The target is a ketopantoate reductase C-terminal domain-containing protein from Streptomycetaceae.

Target sequence, whose residues carry no prefix: MINRDISLRLAAGRGRLVTQLADAAASWGGQVPEDPGITELADLLEAAANGVPARPGDPGPNPRTLLAGAVEDLRAAARLGGLLPAVTLWHLQRAIDQEHTAHQQNTAPARRLGNGR

Starting antibody Fv, with heavy (H:) and light (L:) chains each numbered sequentially: VH: DVQLQESGPSLVKPSQTLSLTCSVTGDSFGSGGWSWIRKFPGNRLEYMGYVDYGGIAGYNPSLKSRISITRDTSKNQYYLDLNSVTTEDTATYYCANPLLDYWGQGTLVTVSA VL: DIVLTQSPATLSVTPGNSVSLSCRASQSVNHFLHWYQQKSHESPRLLIKYANIRESGIPSRFRGRGRGTRFRLSINSVETEDFGMYFCQQDLQFLFTFGGGTKLEIK

Modelled complex:
């Protein structure tokens, strides 16, 4: 089904998303090891999420909730263990989007925020 | 930036196969797959399915016996085939990225005798 | 399948007034609930992701609230460009599903 060229391009795509997640984990203060796995990145982002203050009762933009959602996506991707490449990439993409959104919410003044910016 | 464009016939006869193409530009392989969604005349949206870059597809169970979503990675094109159409398949068809934040312009397909 | 039920089906409003649209999920979707706007002859446009995060370029008069099974989209001081269809969508799990829509129209 998947020939060698397609397999190499899928692996490159996954590698780029993992690199983006490593940069994200570092931006939250994580010490990212060389060549990190998805599980290690999930652990680092979980630690970051626990360090972000919970916001009382408001379902609004909440960096902690978004980081926790990203961690859940990373753990789902890790559980797939290389099975279902599209589902794995989708989880990685959604994790990145949640982290990026959390980062923007955490660094922007609340009064100036549009869609978490 | 990613850009999506649907193309194909605007009129299909009942019992025939509806075939559409989604042409993608600007994707550096990070998306991993693409989706098809349709909107019926009464404004109801239906997720139809996806195909990933490796050719693995997932389908709406209500369409599973009639739908095929495939790709040609050399052309960066993604295809929808819907078999045995009826007038109930008249809709505007969209392709979209996996997170559904980029949509094509849509193409209206009318199924009529 | 996770069923999303939107209400009301139609909202008539005079520009300048505020409205609130409802979306209810048949089971929890956590924060994986998104809102789209679709004007006549246009593609759906993502407005709000993850229940309450405005997409880039979306005016601050749009505001999302909710988590789990009950969600709302508010539009403060509706402008004439806001008329059209509004859909909620969940992506907690496949099959991804949409609500039936709320039509926002001029009163």
């Amino acid at each position: 089904m998947i020939n060698r060229d397609i397999s190499l391009r899928l692996a490159a795509g996954r590698g780029r998303l993992v690199t983006q997640l490593a940069d994200a984990a570092a931006s939250w203060g994580g010490q990212v090891p060389e060549d990190p796995g998805i599980t290690e990145l999930a652990d680092l982002l979980e630690a970051a999420a626990n360090g972000v203050p919970a916001r009382p009762g408001d379902p609004g933009p909440n960096p902690r909730t978004l980081l926790a959602g990203a961690v859940e996506d990373l753990r789902a991707a890790a559980r797939l263990g290389g099975l279902l490449p599209a589902v794995t990439l989708w989880h990685l993409q959604r994790a990145i989007d949640q982290e990026h959104t959390a980062h923007q919410q955490n660094t922007a003044p609340a009064r100036r925020l549009g869609n978490g910016r | 930036d990613v850009q999506l464009q649907e193309s194909g016939p605007s009129l299909v006869k009942p019992s025939q196969t509806l075939s559409l193409t989604c042409s993608v530009t600007g994707d550096s392989f990070g998306s991993g797959g693409w989706s098809w969604i349709r909107k019926f005349p009464g404004n109801r949206l239906e997720y139809m399915g996806y195909v990933d870059y490796g050719g693995i597809a997932g389908y709406n169970p209500s369409l599973k016996s009639r739908i095929s979503i495939t790709r040609d990675t050399s052309k960066n094109q993604y295809y929808l085939d819907l078999n045995s159409v009826t007038t109930e398949d008249t809709a505007t068809y969209y392709c979209a990225n996996p997170l559904l934040d980029y949509w094509g312009q849509g193409t209206l397909v009318t199924v009529s005798a | 399948d996770i069923v999303l039920t939107q209400s009301p089906a139609t909202l008539s409003v005079t520009p300048g007034n505020s409205v609130s649209l409802s979306c209810r999920a048949s089971q929890s979707v956590n924060h994986f609930l998104h809102w789209y706007q679709q004007k006549s002859h246009e593609s759906p446009r993502l407005l709000i992701k993850y229940a309450n995060i405005r997409e880039s370029g979306i005016p601050s008069r749009f505001r999302g609230r909710g988590r789990g099974t009950r969600f709302r989209l508010s539009i403060n001081s509706v402008e004439t460009e806001d008329f059209g269809m509004y859909f909620c969508q969940q992506d907690l799990q496949f099959l991804f599903t949409f609500g039936g829509g709320t039509k926002l129209e001029i009163k």

All structures and binding outcomes here are computational estimates, and none has been measured.

Round 1 makes the edit L:p.Phe32Tyr in CDR-L1, where the phenylalanine lies against the target's Arg94 and Gln98. The variant is predicted to bind more tightly and becomes the best design so far. Tyrosine keeps both contacts and adds a hydrogen bond to Gln98. The likely lesson is that a hydroxyl can reach a polar partner without sacrificing the ring's packing.

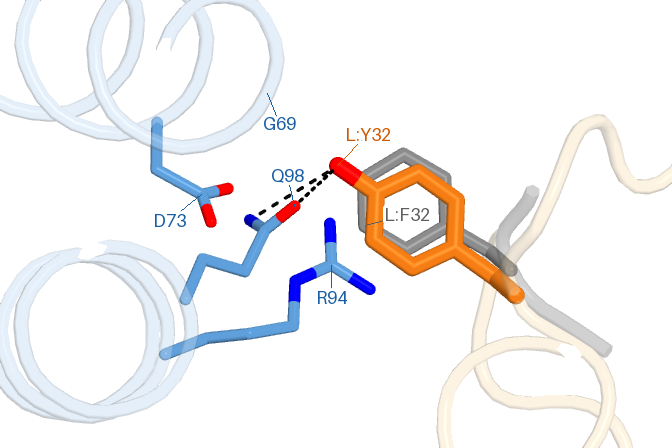
L:p.Phe32Tyr beside target Arg94 and Gln98, with the old side chain gray, the new one orange and target residues blue. Here and below, any dashes link polar atoms that lie close in one sampled model; only those that persist from model to model count as bonds in the text.

Round 2 tries L:p.Tyr50His in CDR-L2. The tyrosine rests on Leu66, Asp97 and Gln98 and hydrogen-bonds to Asp97. The result is a large predicted loss, so tyrosine stays. Histidine retains the hydrogen bond but no longer packs against Asp97, and neighboring L:Lys49 loses Thr101. The smaller ring probably fills this site less well.

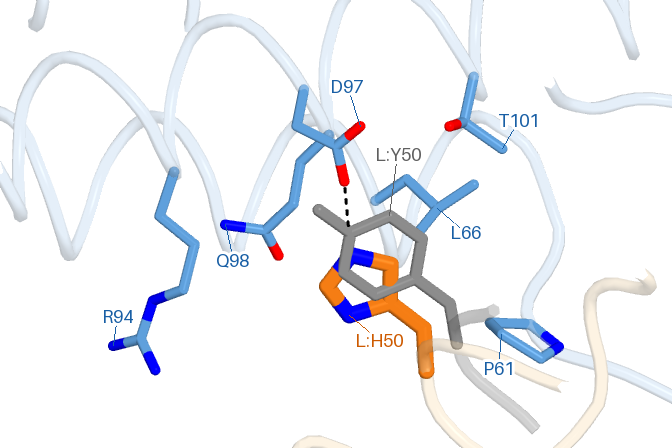
L:p.Tyr50His among target Leu66, Asp97, Gln98 and Thr101.

In round 3, H:p.Phe29Leu replaces a CDR-H1 ring that leans on Arg16. The edit is predicted to be harmless but no improvement, and is not kept. Leucine only grazes Arg16, suggesting that this contact contributes little.

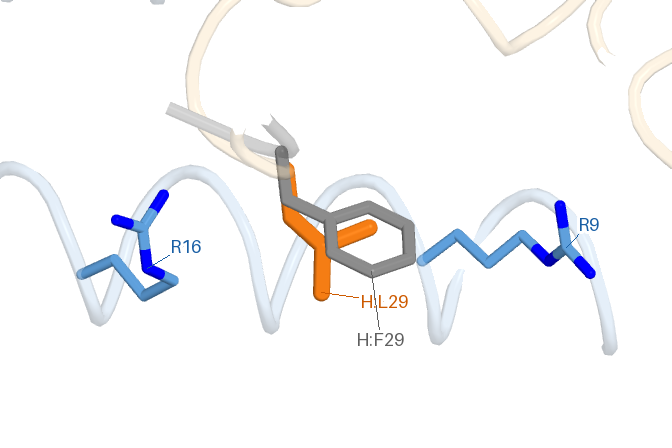
H:p.Phe29Leu near target Arg9 and Arg16.

Round 4 combines H:p.Ile56Val + L:p.Tyr50Gly. The CDR-H2 isoleucine just brushes Ala86, while the tyrosine engages Leu66, Asp97 and Gln98. The predicted effect is strongly negative, and both edits are dropped. No reliable binding arrangement emerges. Removing the tyrosine side chain is the likelier cause, given round 2, though the edits are not separated.

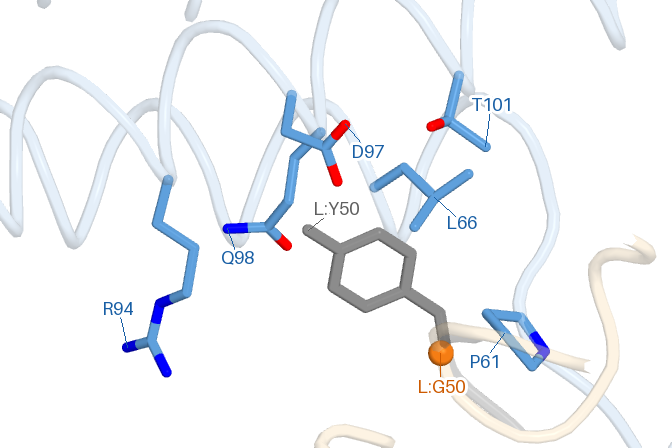
L:p.Tyr50Gly laid onto the earlier pose, near target Leu66, Asp97 and Gln98.

Round 5 pairs H:p.Phe29Asn + L:p.Tyr50Ser, changing the ring on Arg16 and the ring on Leu66, Asp97 and Gln98. This variant is predicted to bind much more weakly and is discarded. Its placement is too uncertain to read contacts from. Serine has a hydroxyl but presumably lacks the reach and bulk to stand in for tyrosine, and the asparagine may also contribute.

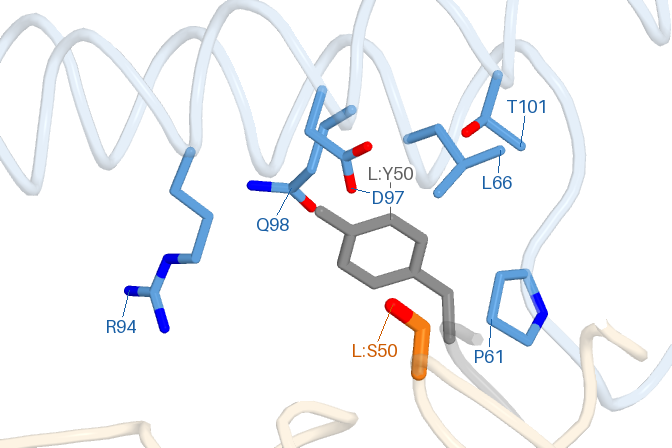
L:p.Tyr50Ser with target Leu66, Asp97 and Gln98.

Round 6 turns to CDR-L3 with L:p.Leu92Ile + L:p.Phe96Tyr. The leucine skims Arg94, and the phenylalanine sits against Trp90. Predicted binding is essentially unchanged, and neither edit is retained. Each replacement repeats the old contact, and the added hydroxyl apparently finds no target partner.

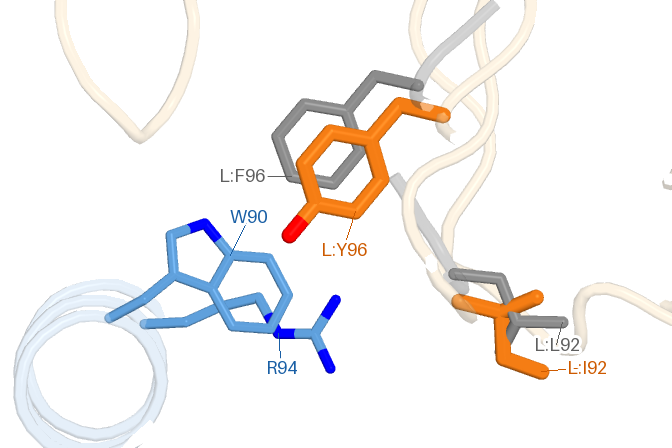
L:p.Leu92Ile + L:p.Phe96Tyr beside target Trp90 and Arg94.

Round 7 introduces L:p.Tyr32Asp + L:p.Leu92Asp. The tyrosine covers Arg94 and bonds to Gln98, while the leucine has only slight contact with Arg94. The pair is predicted to be very harmful and is rejected. The complex has no dependable modelled arrangement. Acids might seem good partners for arginine, but short carboxylates probably cannot replace a ring's packing, and they are costly to bury.

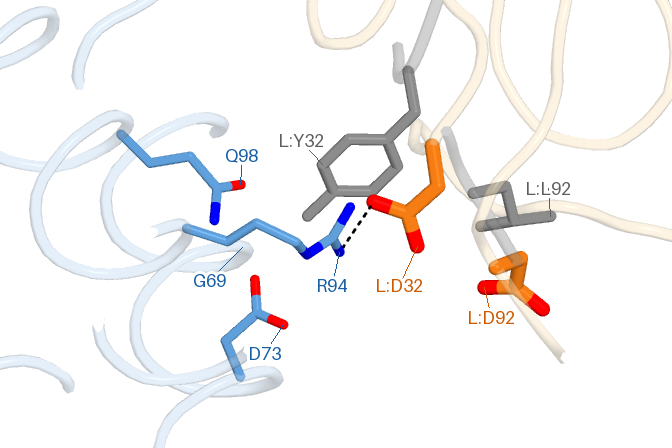
L:p.Tyr32Asp + L:p.Leu92Asp near target Asp73, Arg94 and Gln98.

Round 8 tests L:p.Tyr50Asn + L:p.Ala51Phe, changing the tyrosine on Leu66, Asp97 and Gln98 and an alanine at the edge of Pro61. A large predicted loss follows, and the best design so far stands. The binder shifts, with phenylalanine lying along the Pro59, Gly60 and Pro61 loop and asparagine scarcely reaching Pro61 and Leu66. The new loop contact seems unable to compensate for the missing tyrosine.

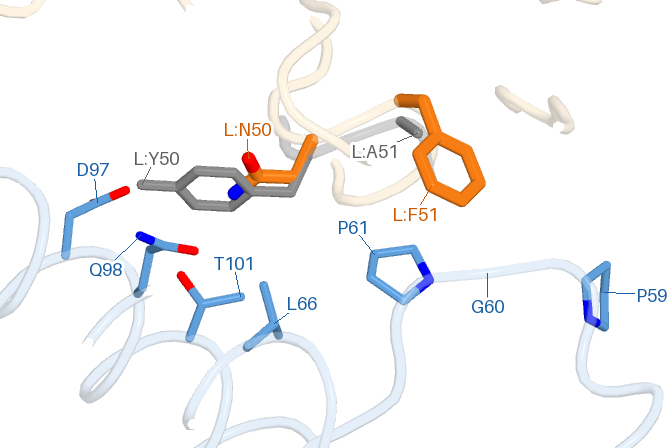
L:p.Tyr50Asn + L:p.Ala51Phe near the target's Pro59 to Pro61 loop, Leu66 and Asp97.

Round 9 applies H:p.Phe29Met + H:p.Tyr53Phe. The phenylalanine contacts Arg16, and the CDR-H2 tyrosine both packs against and hydrogen-bonds to Arg9. The predicted effect is neutral, so neither is carried forward. H:Met29 makes a backbone hydrogen bond to Arg16, and H:Phe53 lies on Arg9 and Leu10. The hydroxyl appears dispensable, although the new contacts could mask its loss.

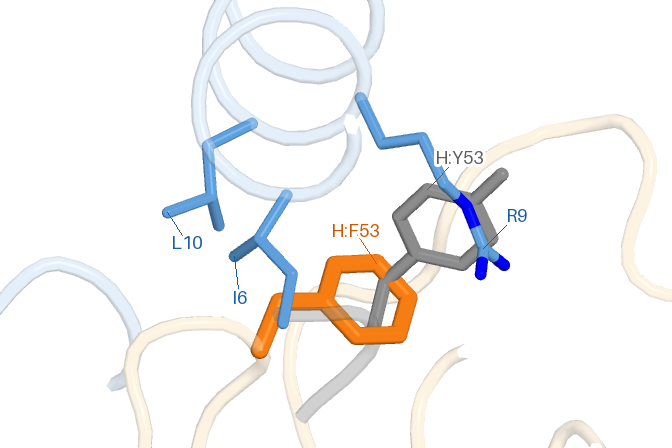
H:p.Tyr53Phe beside target Ile6, Arg9 and Leu10.

In round 10, H:p.Tyr53Glu + L:p.Tyr32Glu replaces the ring on Arg9 and the ring on Arg94 and Gln98. The variant is predicted to bind far more weakly and is set aside. No trustworthy docking is found. As in round 7, a nearby arginine does not seem enough to make an acid a substitute for a ring, though neither edit can be blamed alone.

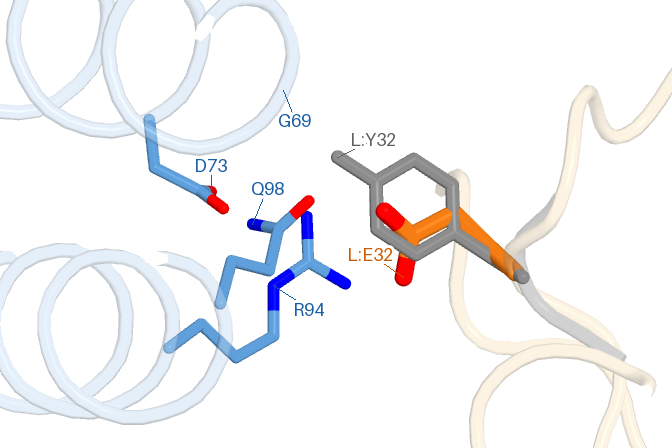
L:p.Tyr32Glu near target Asp73, Arg94 and Gln98.

Round 11 makes H:p.Tyr53Arg + L:p.Leu92Tyr, at the tyrosine bonded to Arg9 and the leucine bordering Arg94. Together they are predicted to make little difference, and are not adopted. L:Tyr92 still hardly meets Arg94. H:Arg53 comes close to the target's Arg16, and H:Arg71 to Arg9. Like charges should repel, so the contacts do not explain this tolerance well.

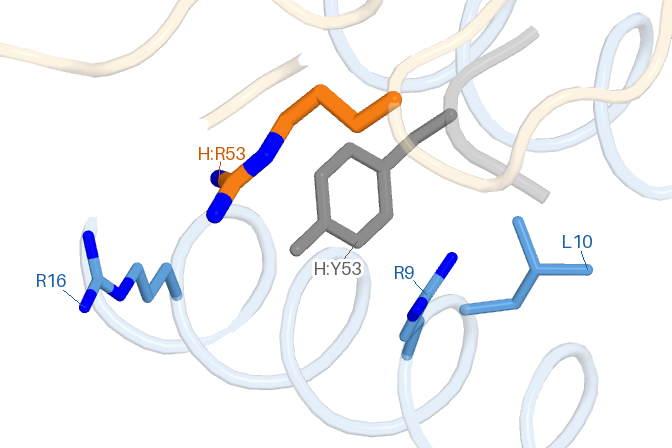
H:p.Tyr53Arg near target Arg9, Leu10 and Arg16.

Round 12 brings H:p.Gly33Leu + L:p.Phe96His. The CDR-H1 glycine has no consistent target contact, and the phenylalanine rests on Trp90. This is a predicted gain, and both edits enter the best design so far. Leucine packs against Ala86 and Trp90, histidine stays on Trp90, and L:Phe94 now meets Val87 and Trp90. Filling space around this hydrophobic patch is a plausible reason, but the credit belongs to the pair.

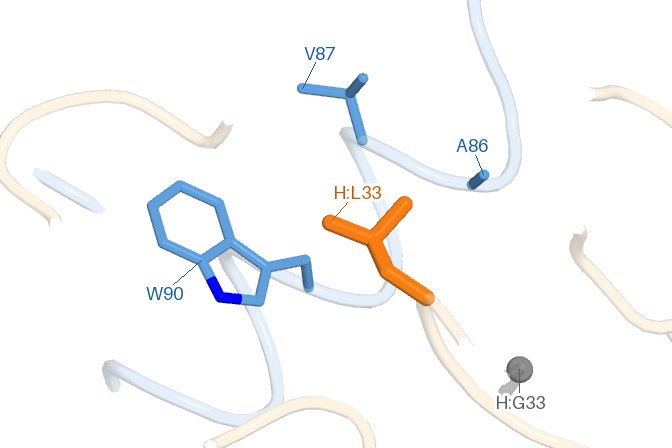
H:p.Gly33Leu beside target Ala86, Val87 and Trp90, with the old binder laid onto the new pose.

Round 13 tries L:p.Ile53Thr, where the CDR-L2 isoleucine touches Thr101 and Gln105. Predicted binding stays about level, and isoleucine remains. Threonine keeps the Thr101 contact and hydrogen-bonds to Gln105, while its neighbors rearrange their contacts. Packing and polar bonding seem interchangeable here.

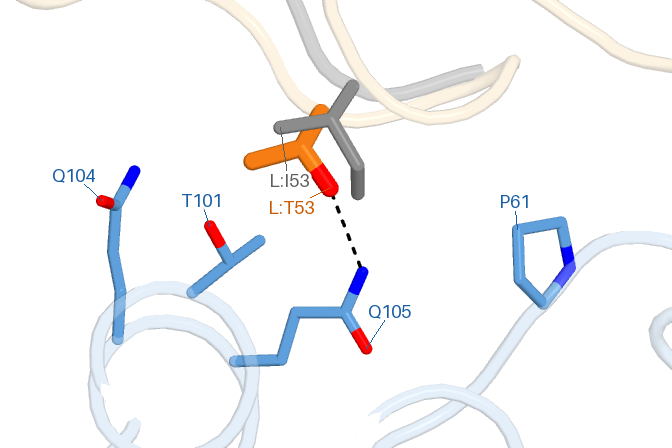
L:p.Ile53Thr beside target Thr101 and Gln105.

Round 14 joins H:p.Ala57Thr + L:p.His31Gln. The alanine makes no regular contact, whereas the CDR-L1 histidine lies against Pro61 and Thr65 and hydrogen-bonds to Gln98. The predicted effect is negative, so the pair is dropped. Threonine also stays clear of the target, and glutamine preserves the hydrogen bond but loses the packing. The missing ring surface is the likely cost.

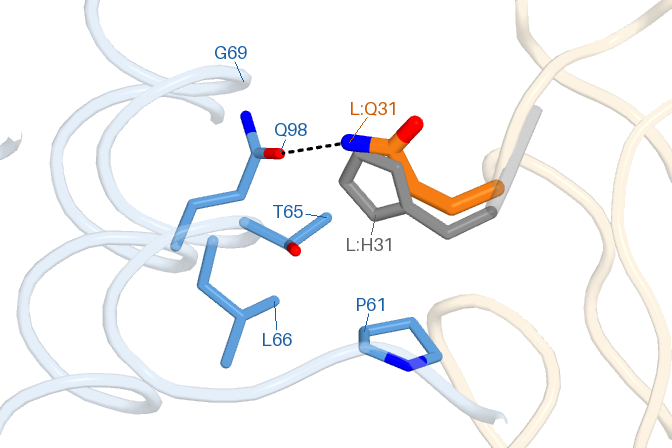
L:p.His31Gln among target Pro61, Thr65 and Gln98.

Round 15 examines H:p.Tyr53Phe + H:p.Pro98Tyr. The tyrosine now contacts Ile6, Arg9 and Leu10, with a hydrogen bond to Arg9, and the CDR-H3 proline sits on Gln93. The combination is predicted to be very harmful and is not kept. The binder moves, placing H:Phe53 on Arg9, Leu10, Gly13 and Leu89, and H:Tyr98 on Trp90. H:Leu33 loses Ala86, H:Asp52 loses its bond to that residue's backbone, and H:Leu99 leaves Arg94. Since H:Phe53 was tolerated in round 9, suspicion falls on replacing the proline, which may shape the loop.

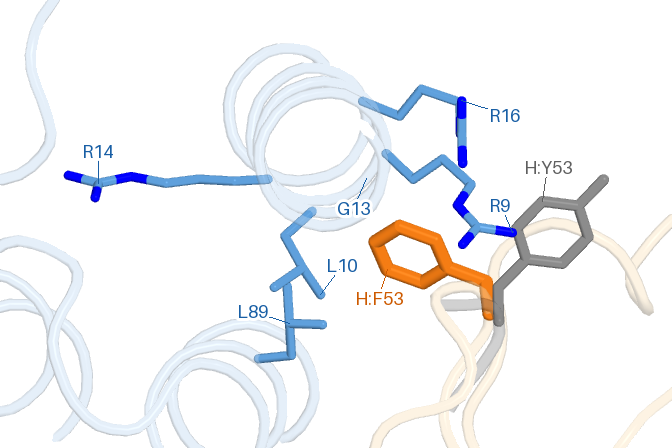
H:p.Tyr53Phe near target Arg9, Leu10, Gly13 and Leu89, with the old binder laid onto the new pose.

Round 16 makes H:p.Leu99Phe + L:p.His31Trp. The CDR-H3 leucine packs against Arg94 and Asp97, and the histidine contacts Pro61, Thr65 and Gln98. The variant is predicted to bind more tightly and becomes the best design so far. The binder settles differently, with phenylalanine on Ile96, Asp97 and His100, and tryptophan covering Pro61 and Thr65 without the Gln98 hydrogen bond. H:Ser31 gains Arg16 and Gln20 and H:Leu33 gains Leu89, while H:Leu33 and H:Asp52 leave Ala86. Broader aromatic packing may explain the gain, though neither edit is tested alone.

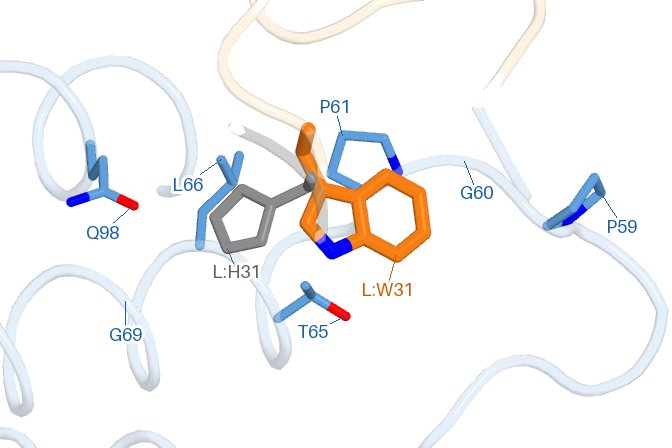
L:p.His31Trp beside target Pro61, Thr65 and Gln98.

The best design overall carries L:p.Phe32Tyr + H:p.Gly33Leu + L:p.Phe96His + H:p.Leu99Phe + L:p.His31Trp. It is predicted to bind much more tightly than the starting antibody, with a confidently modelled interface.

Its sequence is: VH: DVQLQESGPSLVKPSQTLSLTCSVTGDSFGSGLWSWIRKFPGNRLEYMGYVDYGGIAGYNPSLKSRISITRDTSKNQYYLDLNSVTTEDTATYYCANPFLDYWGQGTLVTVSA VL: DIVLTQSPATLSVTPGNSVSLSCRASQSVNWYLHWYQQKSHESPRLLIKYANIRESGIPSRFRGRGRGTRFRLSINSVETEDFGMYFCQQDLQFLHTFGGGTKLEIK

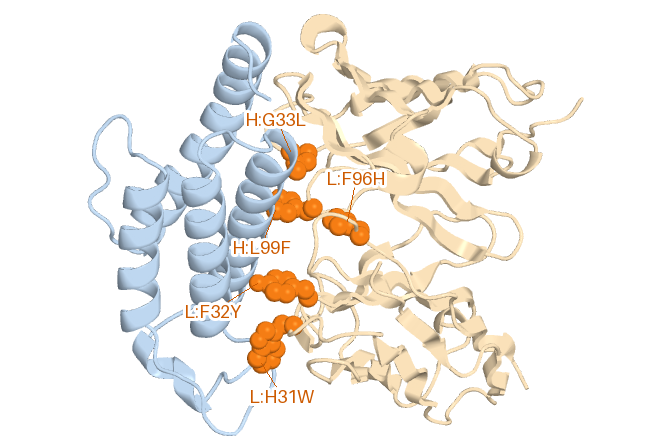
The whole final complex, with the target pale blue, the binder pale orange and side chains that differ from the start as orange spheres.

The predictions favor a binder that lays rings along the target's helical surface from Ala86 to Thr101. The clearest preferences are for tyrosine at L:50, covering Leu66 and Gln98 while bonding to Asp97, and at L:32, covering Arg94 while bonding to Gln98. As members of paired edits, they also favor a broad ring at L:31 against Pro61 and Thr65, an aromatic at H:99 beside Ile96 and His100, and a hydrophobic side chain at H:33 against Leu89 and Trp90, with histidine at L:96 bonding to Trp90.

H:29, H:53, L:53 and L:92 tolerate some substitutions without predicted gain. The predictions argue against shrinking L:Tyr50 and, less directly, against replacing H:Pro98, giving up the ring at L:31, or trading the tyrosine at L:32 for an acid. On this surface, hydrogen bonds seem most useful when they accompany packing.